Side-chain preferences of a minibinder against an actinomycete cytidine deaminase

The target is a cytidine deaminase from Actinomycetes, a member of the enzyme family that converts cytidine to uridine. The binder is a helical miniprotein of 94 residues. All structures and binding outcomes below are predictions drawn from modeled interfaces, and none is a measurement.

Target sequence: MVPSVELKMLTANDRELIEYARQVIDANTDAGPDEDGAHTMGAAVRDADGRMFAGVNLYHFTGGPCAELVALGTARSNGARNITTIVAVGNHGRGVVGPCGRDRQVLFDYHPGIRVLLPTAAGLRAATIEALMPFAATWTIENGTQEFDEARFA

Starting binder: GSSEIARILKLYAKGKNIDPDDLEDLLDHLDELSPEQLDLLIKSVEKDLEKLKKIFAKYKKKYPKQSYYNELEDYEIEIKETEEALAKVKKARQ

Backbone model:
Amino acid sequence: MVPSVELKMLTANDRELIEYARQVIDANTDAGPDEDGAHTMGAAVRDADGRMFAGVNLYHFTGGPCAELVALGTARSNGARNITTIVAVGNHGRGVVGPCGRDRQVLFDYHPGIRVLLPTAAGLRAATIEALMPFAATWTIENGTQEFDEARFA
Amino acid sequence: GSSEIARILKLYAKGKNIDPDDLEDLLDHLDELSPEQLDLLIKSVEKDLEKLKKIFAKYKKKYPKQSYYNELEDYEIEIKETEEALAKVKKARQ
């Protein structure tokens, strides 16, 4: 039996974070509606103190970073060490988009317990990164012989 | 329990939004809350509602017709549900 993903309703602060990401990408996108571009996704993160930080993707065929990674880098550069919530939003009203696999692995490793805002069939919801990464490889497992330690990722 | 309810309310009175699971629990146990706890809950829900309305107003101004996903409807549902929660708590306070 496959366990269902635990989904939670958004808070008002989650909606604020979405709107912030949307404002950032719409102000800084290089593409119009329905056009291709290199800068078409925005992301925002919130730290434990409630501060918000944003990023815009840097598309490149060599593997440029998603908006989520840029937002994490922005937060880190400003001293934010404990990121509690993340969201990505497409330009020109395309809405919330779930994180790609690379983003999920980085979130899982760097910010256990982080809440990810997602589109679902029932509307926008939040899930922890752990819920999106069942049986994920962990840093400790990959780098040694240590057994999985659930407390590190709670 | 009433001690867990007081802990939750103290935690969120410091400016955090009420977690949806915590709100659902509190709404199921309104008869266990003191008048002071009900007043605190009312204030917290009112704060959330005002924030949602401000955000929705900005969103609707920029996207007056629903172009992608059902986000206008999602906002309307969330605001309505928050108004219903507020009404429930106010009724219990009477």

The site centers on a target helix bearing Ala12, Asn13, Arg15, Glu16, Glu19, Arg22, Gln23 and Asp26, so one surface presents both charges. Around it lie the loop from Leu7 to Thr11, a loop containing His92 and Gly93, strand residue Arg115, and the stretch from Ala122 to Arg125. The starting binder lays its third and fourth helices against the target helix and reaches the first of these loops with its own Asn17 and Pro20.

I18S+K51G+E81R is predicted to impair binding to the target. In the starting binder, Lys51 of the third helix rests on target Ala12, hydrogen bonds to Asn13 and forms a salt bridge with Glu16. Glycine can do none of this and tends to destabilize helices, making it the likeliest cause, since binder Ile18 only grazes target Thr11 and Glu81 has no lasting partner. The mutant cannot be placed reliably on the target, and the starting design remains the running best.

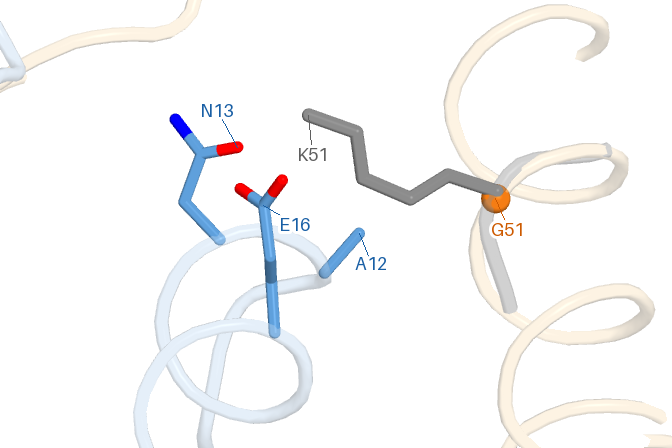
K51G, overlaid on the earlier pose, beside target Ala12, Asn13 and Glu16, with the old side chain gray, the new one orange and target residues blue. In every panel, a dashed line is a polar contact in that particular model; the description keeps to bonds found in a majority of the models.

The N17T+E71M+E81Q combination reduces predicted affinity, and again no trustworthy pose emerges. Binder Asn17, in a loop, had hydrogen bonded to the side chain and backbone of target Asn13, while Glu71 in the fourth helix had paired with target Arg22. Methionine cannot replace that charge, but the effects of the three substitutions cannot be separated.

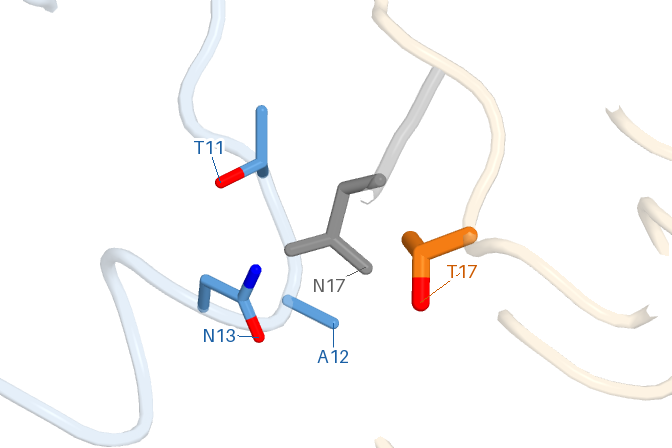
N17T with target Thr11, Ala12 and Asn13.

Relative to the running best, D48E+I55G seems in the model to disfavor complex formation. Both positions lie in the binder's third helix, Asp48 against target Ala12 and Ile55 against Arg15 and Glu16. The mutant has no dependable pose. Glycine plausibly uncovers the aliphatic stems of those charged target side chains, although the longer acid may also contribute.

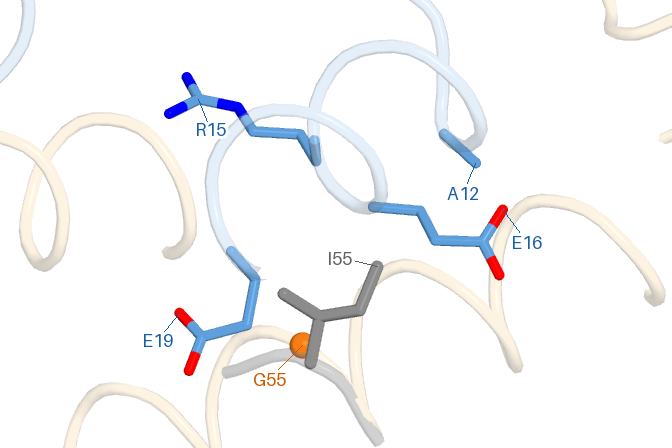
I55G, overlaid on the earlier pose, with target Ala12, Arg15, Glu16 and Glu19.

Grafting P20G+D74Q onto the running best greatly improves its predicted grip, and this mutant becomes the running best. The contacts offer little explanation. Binder Pro20, in the second helix, had leaned on target Met9, which glycine merely brushes. Gln74, in the fourth helix, skims target Arg15, Gly123 and Leu124 just as aspartate did, and binder Asn17 actually loses its hydrogen bonds. Removing proline may let the backbone settle, and glutamine suits a helix better than aspartate, but neither substitution can be credited alone.

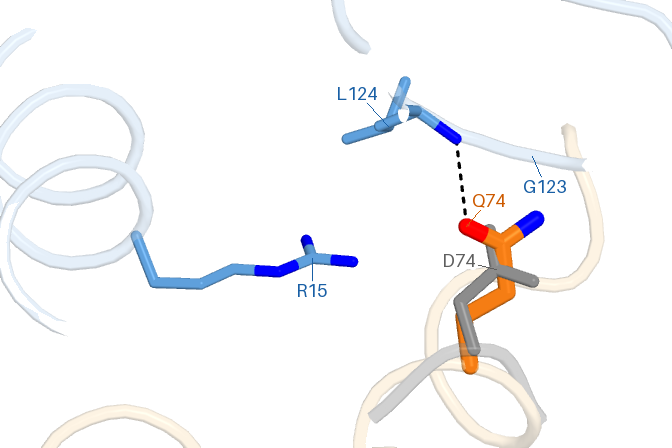
D74Q with target Arg15, Gly123 and Leu124.

I55L leaves the modeled hold on the target tighter, and it is carried forward. Leucine still covers target Arg15 and Glu16, though it gives up isoleucine's contact with Glu19. Elsewhere, binder Leu23 and Glu24 engage the target loop at Lys8 and Met9, while binder Tyr63 leaves His92 and Gly93. Leucine lacks branching at the beta carbon and sits more comfortably in a helix, so it may permit a better seating of the whole binder.

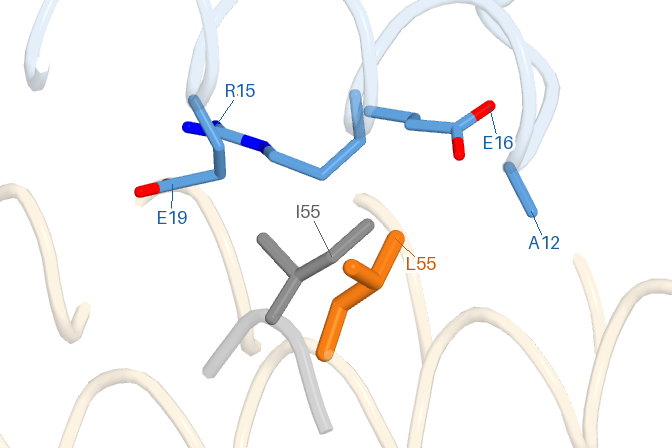
I55L with target Ala12, Arg15, Glu16 and Glu19.

D21K+E71K+Y75R is predicted to impair binding severely. Binder Asp21 had touched target Lys8, Glu71 had formed a salt bridge with target Arg15, and Tyr75 had lain across Arg15 while hydrogen bonding to Glu19. The model finds no convincing pose for the mutant. Each substitution brings positive charge toward a basic target residue, so repulsion is a reasonable inference.

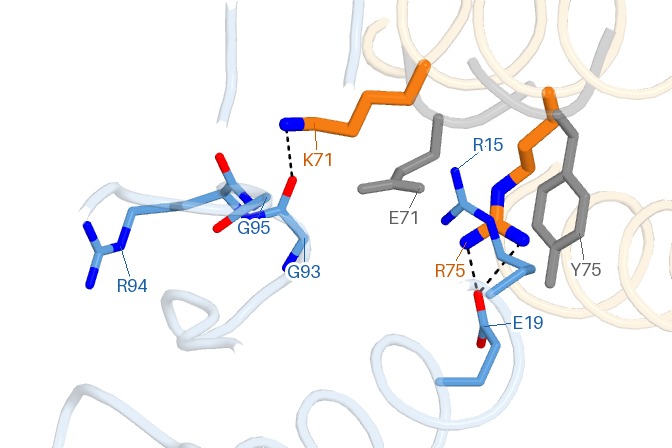
Y75R and E71K with target Arg15, Glu19, Gly93, Arg94 and Gly95.

The L55K+Y63E pair sharply reduces predicted affinity and leaves the pose uncertain. Lysine puts a charge where binder Leu55 covered target Arg15 and Glu16. Glutamate removes the ring of Tyr63, a binder loop residue that lay against target Arg22 and hydrogen bonded to it. Each new charge has a potential partner nearby, yet such pairing apparently cannot replace the lost packing.

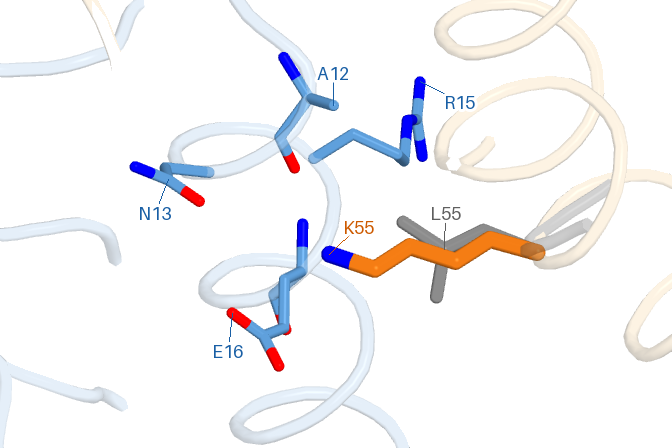
L55K, overlaid on the earlier pose, with target Ala12, Asn13, Arg15 and Glu16.

Relative to the running best, D48E alone seems to disfavor the modeled complex. Glutamate keeps aspartate's hydrogen bond to the backbone of target Ala12 and adds contact with Thr11. Binder Asn17 and Asp19 also gain polar contacts, while Lys51 stops resting on target Glu16. These changes do not clearly explain the loss, though a shorter, less flexible acid may suit a backbone partner better.

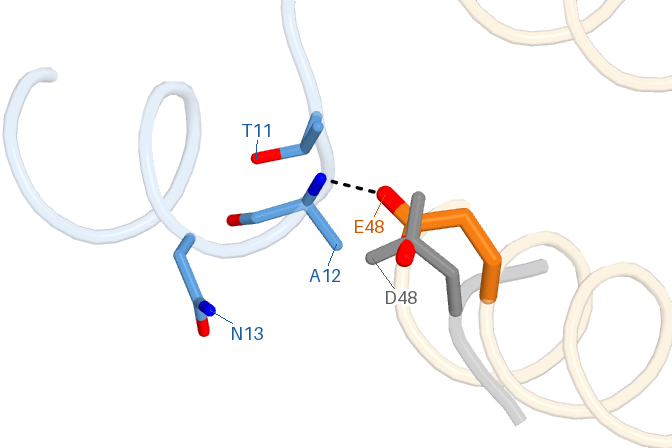
D48E with target Thr11, Ala12 and Asn13.

Grafting L55R+Y68E+Q74V onto the running best greatly loosens its predicted grip, and no reliable pose remains. Binder Tyr68 had only a glancing contact with the target, but Gln74 by now hydrogen bonds to the backbone of target Leu124, which a valine side chain cannot do. Arginine in place of binder Leu55 also sets a like charge beside target Arg15. Either could account for the decline.

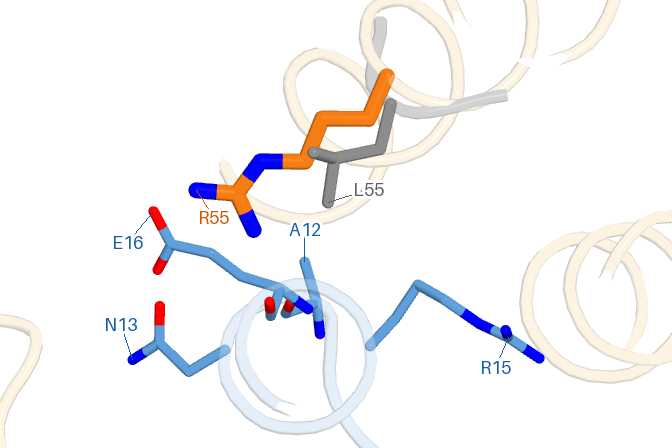
L55R, overlaid on the earlier pose, with target Ala12, Asn13, Arg15 and Glu16.

Y59D leaves the predicted hold about as it was, and it is not retained. In the binder's third helix, the tyrosine's contact with target Arg22 gives way to a salt bridge, but the new acid also sits close to target Glu19. Binder Tyr68 gains contacts with target Arg22 and Asp26, while Glu71 loses its bridge to Arg15. The gains and losses appear to cancel.

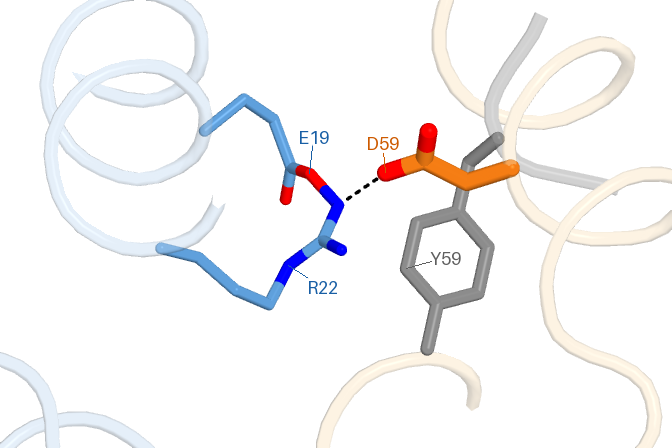
Y59D with target Glu19 and Arg22.

N17A is predicted to improve binding, and it joins the running best. Binder Asn17 no longer has a steady partner at this stage, and alanine only brushes target Asn13. The benefit may be indirect, because the backbone of neighboring Ile18 now hydrogen bonds to target Thr11, and binder Asp48 also meets Thr11. A smaller side chain perhaps lets the loop approach more closely.

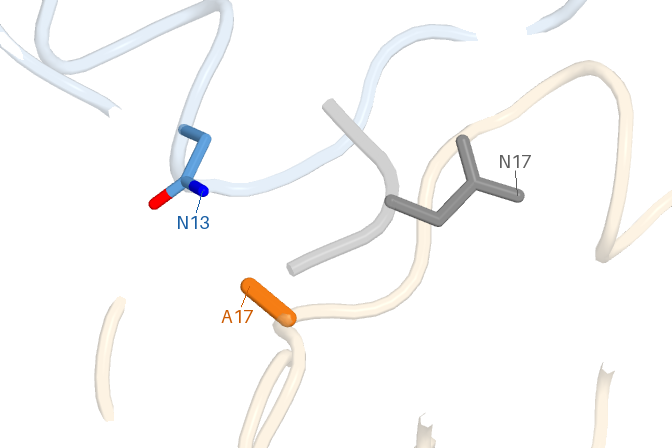
N17A near target Asn13, with the old binder overlaid on the new pose.

The D48Q+E81I pair greatly reduces predicted affinity and shifts the pose. Gln48 loses aspartate's hydrogen bond to the backbone of target Ala12. In the fourth helix, binder Glu81 has by now formed a salt bridge with target Arg125, which isoleucine exchanges for nonpolar contact with Ala122. Binder Asp21 and Asp25 also lose their bridges to target Arg115 and Lys8. The two replaced acids may have helped hold the binder in register.

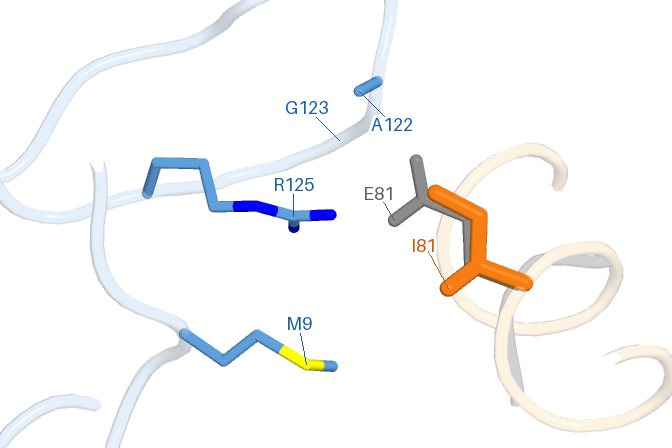
E81I with target Met9, Ala122, Gly123 and Arg125, with the old binder overlaid on the new pose.

Relative to the running best, A17I+E78F seems to disfavor the modeled complex strongly. Binder Glu78, in the fourth helix, had paired with target Arg15, whereas phenylalanine presses against Leu10, Thr11, Ala12 and Arg15. The binder moves, Ile17 meets target Thr84, and the hydrogen bond from binder Ile18 to target Thr11 disappears. Added hydrophobic bulk probably displaces the binder more than it fills useful space.

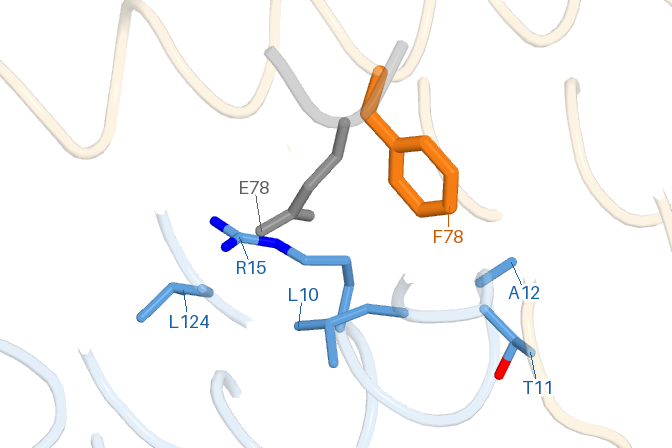
E78F with target Leu10, Thr11, Ala12, Arg15 and Leu124.

Grafting L23I onto the running best leaves its predicted grip essentially unchanged, so leucine stays. Either side chain reaches from the binder's second helix to target Met9, suggesting that this nonpolar contact tolerates both shapes. The backbone hydrogen bond from binder Ile18 to target Thr11 is lost without evident cost, so that bond may not be what made N17A favorable.

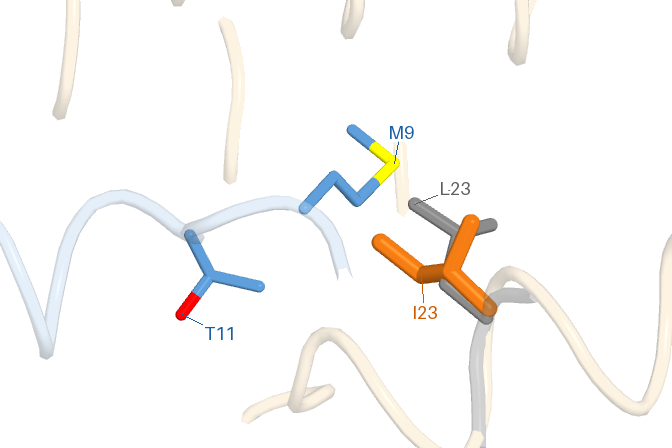
L23I with target Met9 and Thr11.

Y59V+Y68V leaves the modeled hold looser. Binder Tyr59 had lain against target Glu19 and Arg22, which valine scarcely reaches, and Val68 loses the tyrosine's faint contact with target Gly93. Since aspartate was tolerated at position 59, the ring itself seems dispensable there. Valine, however, offers neither reach nor a compensating charge, and the change at 68 may share the blame.

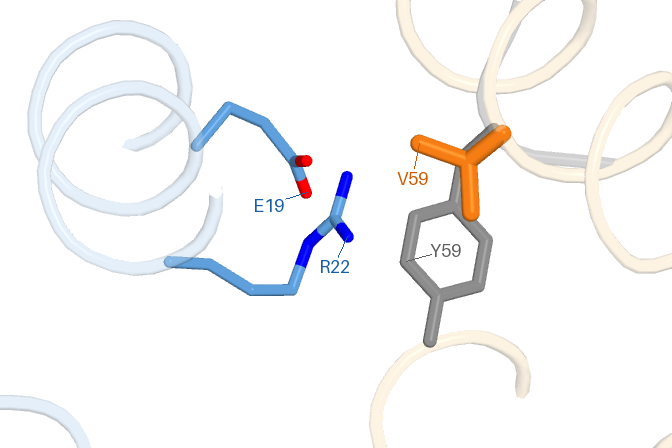
Y59V with target Glu19 and Arg22.

G1S+D25L+L40I is predicted to improve binding, and it becomes the running best. None of the new side chains contacts the target steadily, and Leu25, in the second helix, gives up aspartate's salt bridge with target Lys8. Elsewhere, binder Tyr68 settles against target Gly93 and Gln74 against Leu124. An effect through the binder's own fold is possible, but the contacts do not identify a cause.

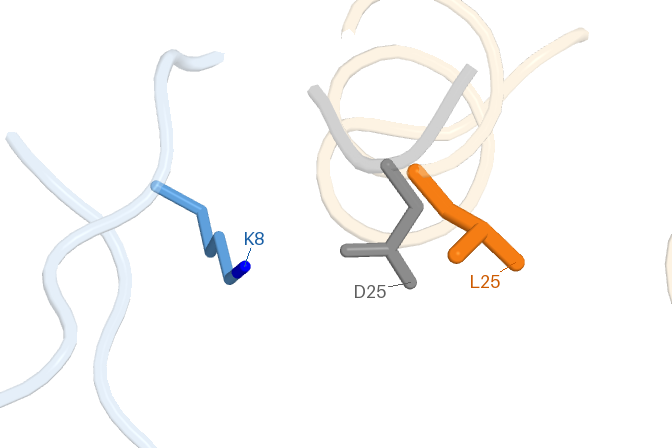
D25L with target Lys8.

The K58I+N70G pair reduces predicted affinity. Binder Lys58, in the third helix, only grazed target Gln23, Asn70 had no steady partner, and neither replacement engages the target. Nearby, however, binder Glu71 loses its salt bridge with target Arg22, and Tyr68 leaves Gly93 as Tyr69 moves in. Glycine may loosen the fourth helix next to Glu71, although it is not tested alone.

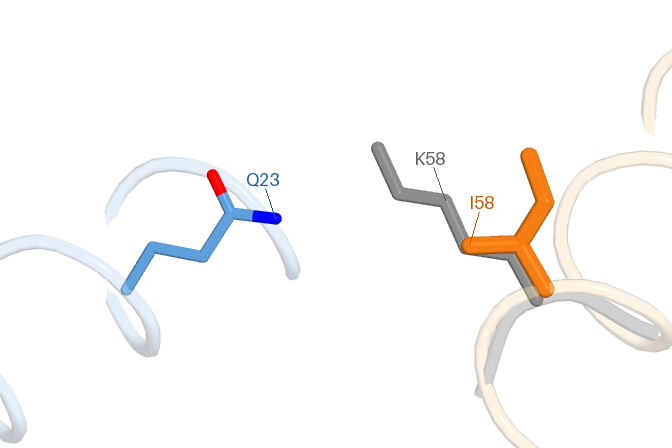
K58I with target Gln23.

The best design overall carries G1S+N17A+P20G+D25L+L40I+I55L+D74Q. Its modeled interface is confident, and it is predicted to bind far better than the starting design.

Final binder: SSSEIARILKLYAKGKAIDGDDLELLLDHLDELSPEQLDILIKSVEKDLEKLKKLFAKYKKKYPKQSYYNELEQYEIEIKETEEALAKVKKARQ

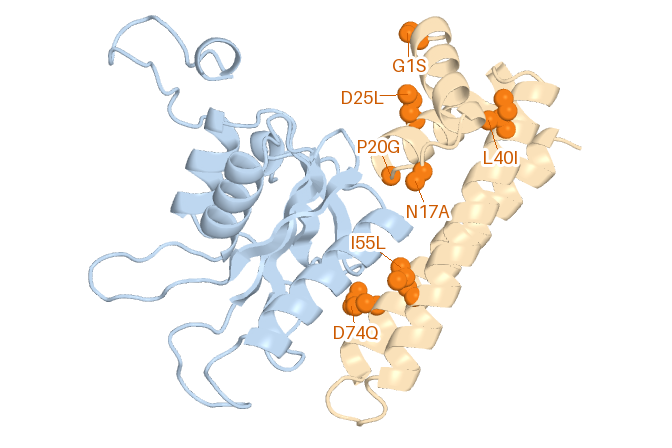
The final complex, with the target pale blue, the binder pale orange and side chains that differ from the start as orange spheres.

For this target, the predictions favor a nonpolar center surrounded by matched charges. Binder Leu52 and Leu55 cover the target helix around Ala12, Arg15 and Glu16, with leucine preferred to isoleucine at 55. The short Asp48 meets the backbone of target Ala12, and Lys51 serves Asn13 and Glu16. Along the binder's fourth helix, Glu71, Glu78 and Glu81 answer target Arg15, Arg22 and Arg125, while Tyr75 spans Arg15 and Glu19, and Gln74 bonds to the backbone of Leu124. Support for most of these comes from combined substitutions and modeled contacts, so their individual worth is uncertain.

At the edges, the predictions favor a small residue at binder position 17, leucine or isoleucine at 23 against target Met9, and tyrosine or aspartate at 59 beside target Arg22. The best design also keeps glycine at 20, Asp21 against target Arg115, Glu24 against the Met9 backbone, and tyrosines at 63 and 68. The predictions argue against lengthening Asp48 and, less directly, against glycine in the third and fourth helices, positive charge at 55 or facing the target's arginines, and hydrophobic replacements for the acids of the fourth helix.